A phenylalanine sits midway along a helix of this target, offering a flat, greasy ring among charged and polar neighbours. The protein is a winged helix-turn-helix domain-containing protein from Micromonosporaceae, and the design facing it is a 94-residue minibinder.

Target sequence: MADDLREQIKAGKLKPGDKLPSKRELREIYGTSAQPVDAALFMLRTEGYVEGRQGKGTFVTDKRPY

Starting binder: SLRDDLTEAFQRIYRKNFGLEGTGIPIPPAAAAGIAESAKKIIPIVRAGSPDASRQRFDIMMSAARKARMTEEEKDKLSDAFVDFTSLAKRILQ

Predicted complex (target, then binder):
């Protein structure tokens, strides 16, 4: 999951400012339980690929990591 | 010490993310222990910069959440806190 989403961002399929599917939607898309989704989103956030916006979801950041 | 500095910084981040800032409510003892342990463990992870660093940070967070018996809502707040803490640790340790 994290690798797939990371590659989509790097390839430009998910662009800066794009909203990621919700945690529920990600579970359905990848056919998985909650913890793999939590792990993937956490890793992408700490790697600088996405950012959380409270109450609004998770969004793709620009390409510059922190 | 560096470890103590990071522990204090994480405590501030925890208070902010859990809504304790300015309330006088202390960090729960189990969470405080998890913060100290996390600050200790994150130093070598950030310094090593291994390909597994992101997974290692997630595992540390989940261990702390498990020890503190956090609800799903609390885990979400802890996740936000750990993202902020990771950013800070990288800035200090680079």

That phenylalanine is the target's F42, and the binder meets it with helices 3 and 4. Each trial makes substitutions in the template, meaning the best binder so far. Every structure and outcome here comes from computation, and no binding has been measured.

## Trial 1: M61Y/M62D

Both methionines are in binder helix 3, where M61 rests against the target's F42 and M62 only grazes its Q35. Binding by the M61Y/M62D variant is predicted to surpass that of the starting design, so it becomes the template.

Y61 still meets F42, and D62 remains marginal. Elsewhere, binder E72 and K75 gain salt bridges to target K23 and D38, and binder S79 gains a hydrogen bond to target R45. A few contacts lapse, including the hydrogen bond from binder R57 to target T46. Ring-against-ring packing is a plausible benefit, though the two substitutions can't be separated.

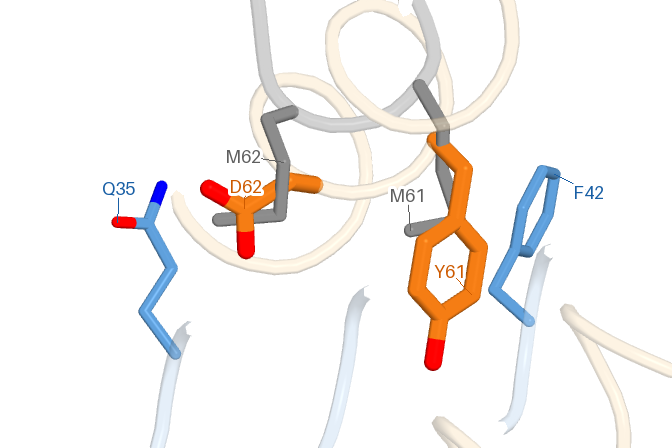
M61Y/M62D near target Q35 and F42, with old side chains in gray, new ones in orange and target residues in blue. Each close-up shows one of several predicted models, with close polar atoms joined by dashes; the text counts only contacts that most of the models share.

## Trial 2: F58L

Binder F58, in helix 3, lies across the target's Q35, D38, A39 and F42. The F58L variant is predicted to bind the target far worse.

The model finds no reliable placement for it. Leucine is hydrophobic too, but it probably cannot cover the patch that a broad, flat ring does.

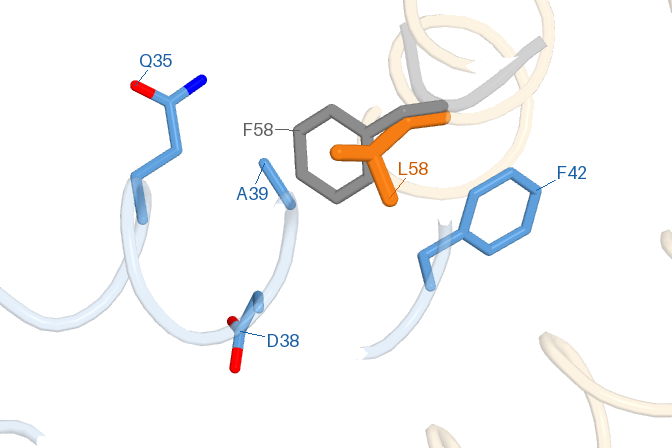
F58L laid onto the template's pose, with target Q35, D38, A39 and F42.

## Trial 3: R57M/S79P

Binder R57 leans on the target's F42 from helix 3, while S79 in helix 4 touches and hydrogen-bonds to target R45. Against the target, R57M/S79P makes for a far worse binder in the prediction.

Its docking is too uncertain to interpret. Proline is the natural suspect, since it lacks the backbone NH that a helix needs and may distort helix 4, but neither change is tested alone.

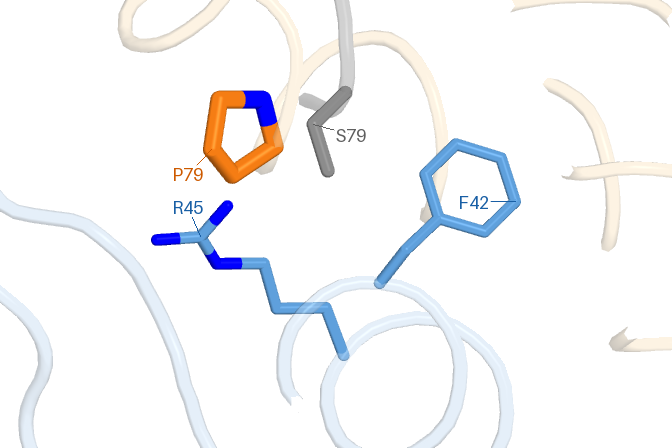
S79P with target F42 and R45.

## Trial 4: R55Y/F58Q

In helix 3, binder R55 contacts the target's M43, and F58 covers the patch from Q35 to F42. With R55Y/F58Q, the binder is expected to bind far more weakly than the template.

No trustworthy complex emerges. Trading the ring at 58 for a flexible, polar glutamine could account for that, in line with F58L, although R55Y may also contribute.

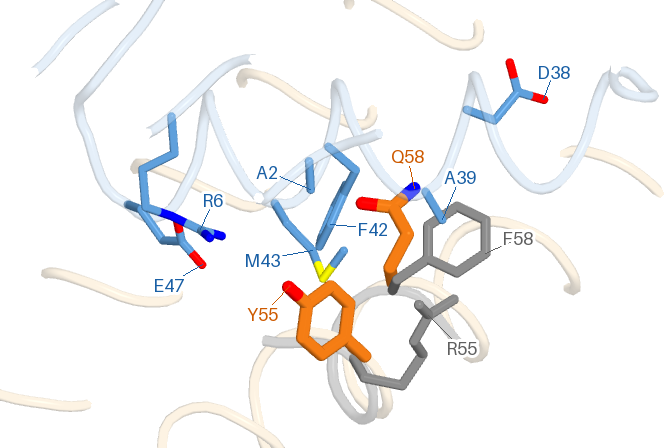
R55Y/F58Q laid onto the template's pose, with target residues including D38, A39, F42, M43 and E47.

## Trial 5: F58I

This time isoleucine replaces the binder ring that spans target Q35, D38, A39 and F42. Predicted binding by the F58I variant trails far behind that of the template.

Again the model cannot settle on an arrangement. With both leucine and isoleucine falling short, the position seems to need the shape and reach of a ring as well as hydrophobicity.

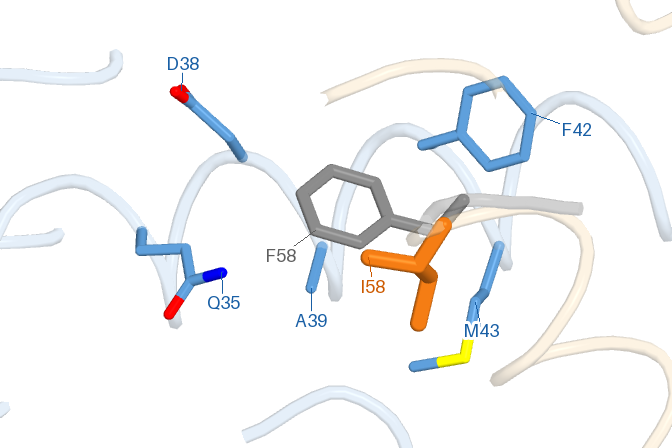
F58I laid onto the template's pose, with target Q35, D38, A39, F42 and M43.

## Trial 6: A32L/Y61A

Binder A32, in helix 2, has no consistent contact with the target, whereas Y61 sits against the target's F42. The A32L/Y61A variant is computed to bind the target much worse.

There is no dependable structure to inspect. Alanine at 61 would leave part of F42 uncovered, and a bulkier residue at 32 could also strain the binder's fold.

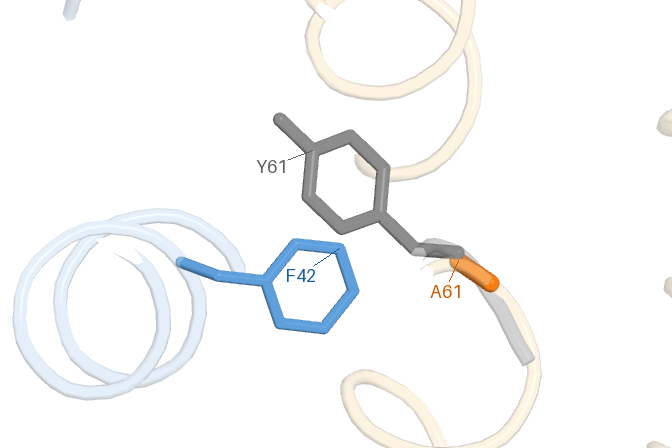
Y61A laid onto the template's pose, with target F42.

## Trial 7: D80S

Binder D80, in helix 4, forms a salt bridge with the target's R45. Against the target, D80S makes for an essentially unchanged binder by prediction, and the template stays.

S80 only brushes R45. The bridge from binder D76 to target K23 also disappears, while binder S54 regains packing against target E47. These salt bridges seem to add little, perhaps because water competes well for exposed charges.

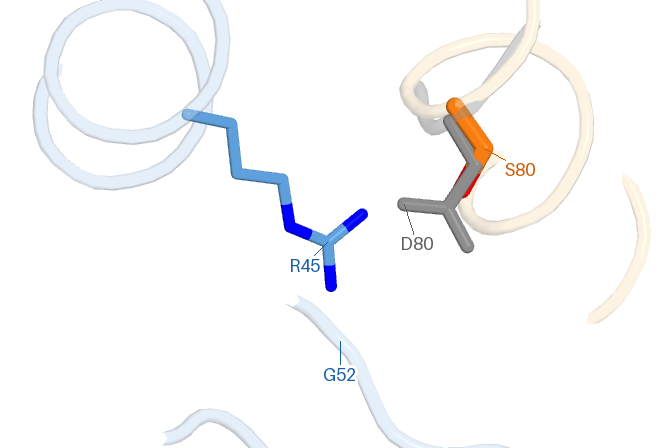
D80S with target R45 and G52.

## Trial 8: Y61L

Here the only change is to binder Y61, which lies against the target's F42. The Y61L binder is predicted to bind more weakly than the template.

Its position on the target is uncertain. The single substitution shows that this side chain matters, and a short, branched leucine probably covers F42 less well than tyrosine.

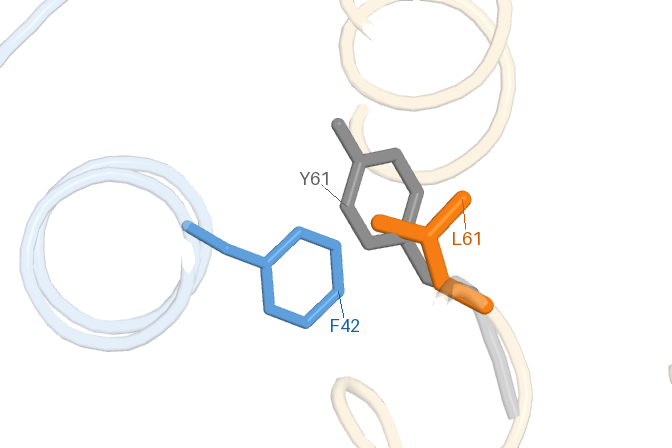
Y61L with target F42.

## Trial 9: A31V/D80S

Binder A31 is in helix 2 and makes no lasting target contact, and D80 pairs with the target's R45. Modelled binding by the A31V/D80S variant trails that of the template.

No convincing docking results. Since D80S alone is neutral, suspicion falls on A31V or the combination. Interface contacts don't explain it, though valine is less at home in a helix than alanine.

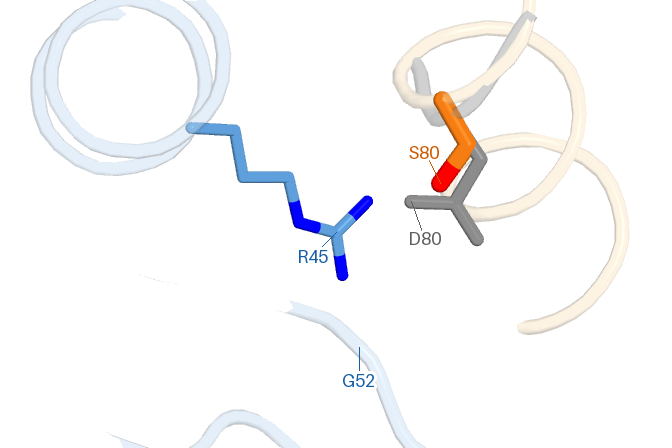
D80S laid onto the template's pose, with target R45 and G52.

## Trial 10: F58Y/D80S

This pair adds a hydroxyl to binder F58, which spans target Q35 to F42, and removes the charge that D80 offers target R45. The F58Y/D80S variant is predicted to bind the target about as well as the template, and is not carried forward.

Y58 keeps A39 and F42 but no longer packs against Q35 or D38. S80 hydrogen-bonds to R45, and the salt bridges from binder K75 and D76 are lost. Tyrosine is tolerated where leucine and isoleucine are not, which supports the need for a ring.

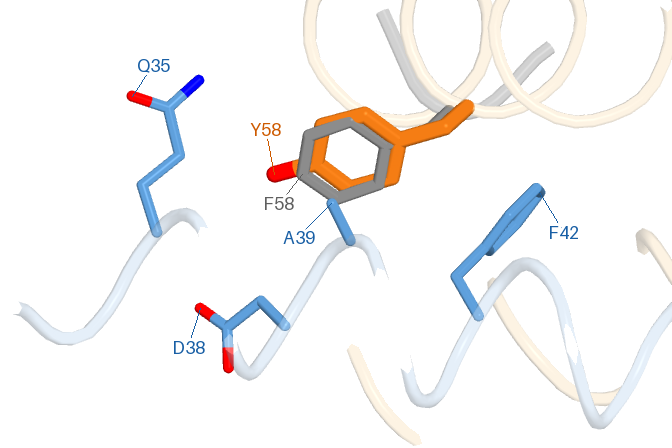
F58Y with target Q35, D38, A39 and F42.

## Trial 11: S63D/S79M

Binder S63, in helix 3, has no regular partner on the target, while S79 hydrogen-bonds to target R45. Against the target, S63D/S79M makes for a binder of much the same predicted strength, so the template stands.

D63 likewise stays clear of the target, and M79 reaches F42. The new hydrophobic contact may simply offset the lost hydrogen bond.

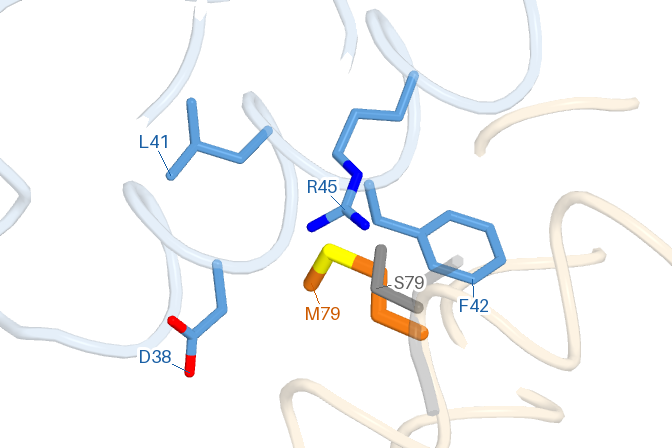
S79M with target D38, L41, F42 and R45.

## Trial 12: F58H/Y61L

Binder F58 and Y61 both touch the target's F42, and F58 extends to Q35, D38 and A39. With F58H/Y61L, the binder is expected to bind far more weakly than the template.

The model gives no credible complex. The drop exceeds that of Y61L alone, suggesting that histidine's smaller, more polar ring is a poor stand-in at 58.

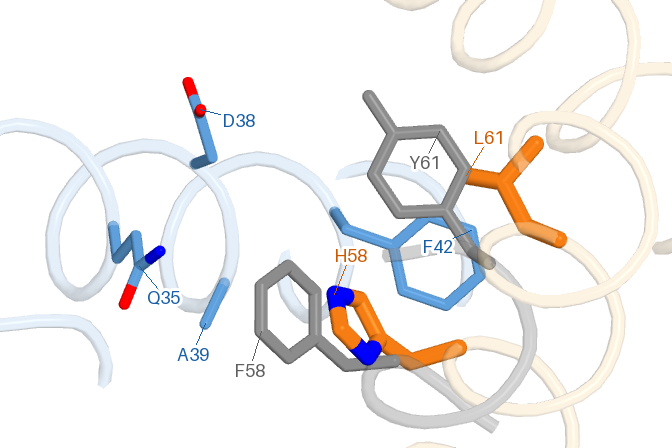
F58H/Y61L with target Q35, D38, A39 and F42.

## Trial 13: F82R

Binder F82 meets the target's F42 from helix 4. Binding by the F82R variant is predicted to fall far short of the template's.

The variant has no well-defined place on the target. Arginine probably brings a charge into a hydrophobic cluster, close to the target's own positive R45, and it may disturb the binder's core too.

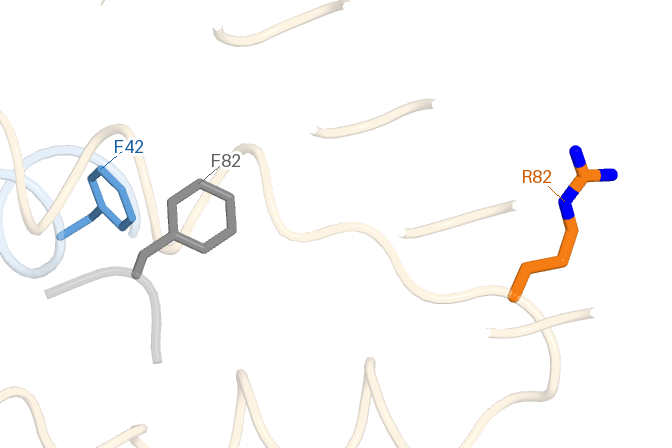
F82R laid onto the template's pose, with target F42.

## Trial 14: S79M/T86I

Both positions are in binder helix 4. S79 hydrogen-bonds to the target's R45, and T86 has no stable target contact in this template. The S79M/T86I variant is predicted to bind the target better, and it becomes the template.

M79 lies against D38 and F42, and I86 against F42 and T46. Binder K90 regains a hydrogen bond to the T46 backbone and S54 packs against E47 again, while the K75 bridge to D38 goes. More hydrophobic cover around F42 is the likely benefit. S79M brought no gain alongside S63D, which hints at I86 or the pairing, but T86I is never tested alone.

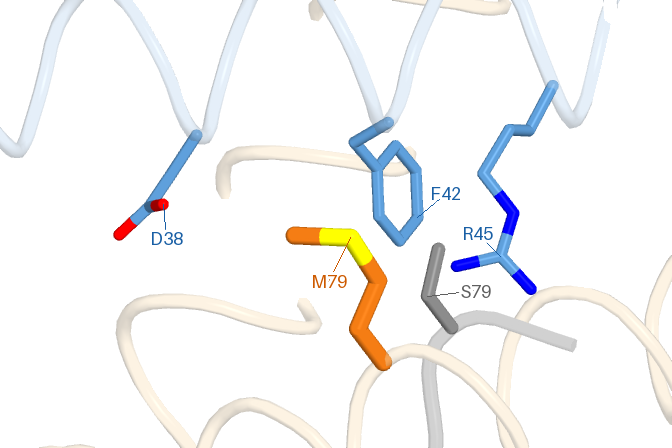
S79M with target D38, F42 and R45.

## Trial 15: R57L

Binder R57, in helix 3, rests against the target's F42, having lost its hydrogen bond to T46 in the first trial. Against the target, R57L makes for a far better binder in the prediction, and this is the new template.

L57 touches the same F42, so the contacts alone don't explain the gain. Leucine probably gives the ring a nonpolar neighbour without the cost of partly burying a charge. In hindsight, this also adds to the suspicion of proline in R57M/S79P.

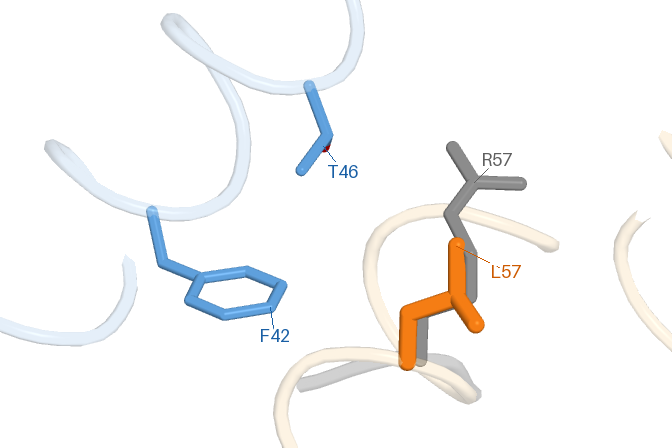
R57L with target F42 and T46.

## Trial 16: L57F/F82Y

Binder L57 and F82 flank the target's F42 from helices 3 and 4. With L57F/F82Y, the binder is predicted to bind about as strongly as the template, which is kept.

Both new rings still contact F42. The positions appear to accept other large, uncharged side chains, although opposing effects could be cancelling.

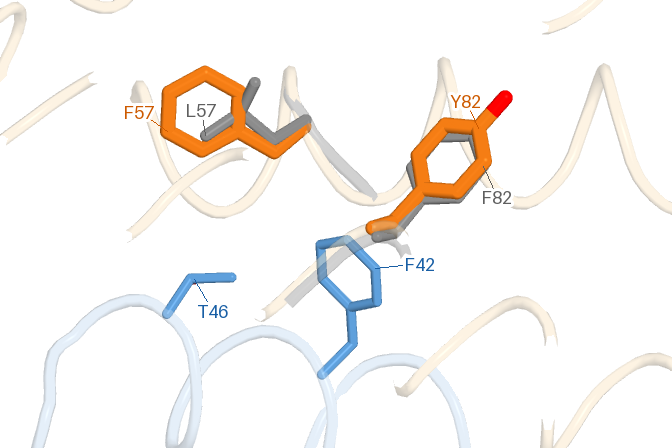
L57F/F82Y with target F42 and T46.

## What this target wants

The best design overall comes from trial 15 and carries R57L/M61Y/M62D/S79M/T86I. It has a confidently modelled interface and is predicted to bind far better than the starting design.

Final binder: SLRDDLTEAFQRIYRKNFGLEGTGIPIPPAAAAGIAESAKKIIPIVRAGSPDASRQLFDIYDSAARKARMTEEEKDKLMDAFVDFISLAKRILQ

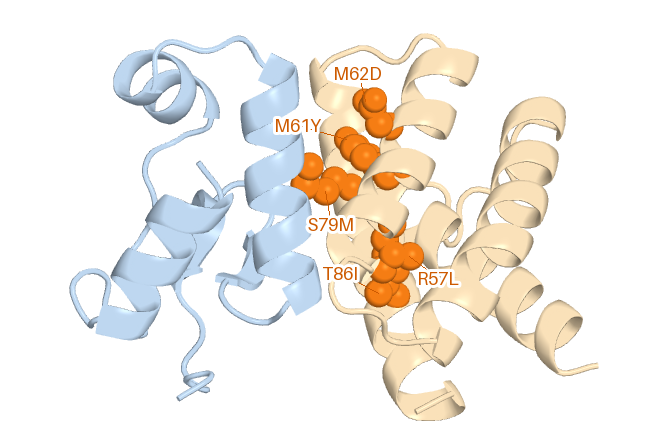
The whole final complex, with the target in pale blue, the binder in pale orange and side chains that differ from the start as orange spheres.

The predictions favor a hydrophobic collar around the target's F42, built from binder positions 57, 58, 61, 79, 82, 83 and 86. Position 58 is demanding and prefers phenylalanine or tyrosine. Tyrosine also suits 61, and 82 does well with an aromatic ring. Position 57 prefers a sizeable nonpolar residue such as leucine, and methionine at 79 with isoleucine at 86 extends the cover, alongside the unvaried V83.

Polar contacts line the rim: binder S54 with target E47, D76 with K23, D80 with R45, and K90 with the T46 backbone. The two salt bridges can go at little predicted cost, and the final design even leaves binder E72 near the like-charged target D38.

The predictions argue against leucine or isoleucine at 58, leucine at 61, and arginine at 57 or 82. On weaker evidence from paired substitutions, they also discourage glutamine or histidine at 58, alanine at 61, proline in helix 4, and larger side chains in place of the helix 2 alanines at 31 and 32.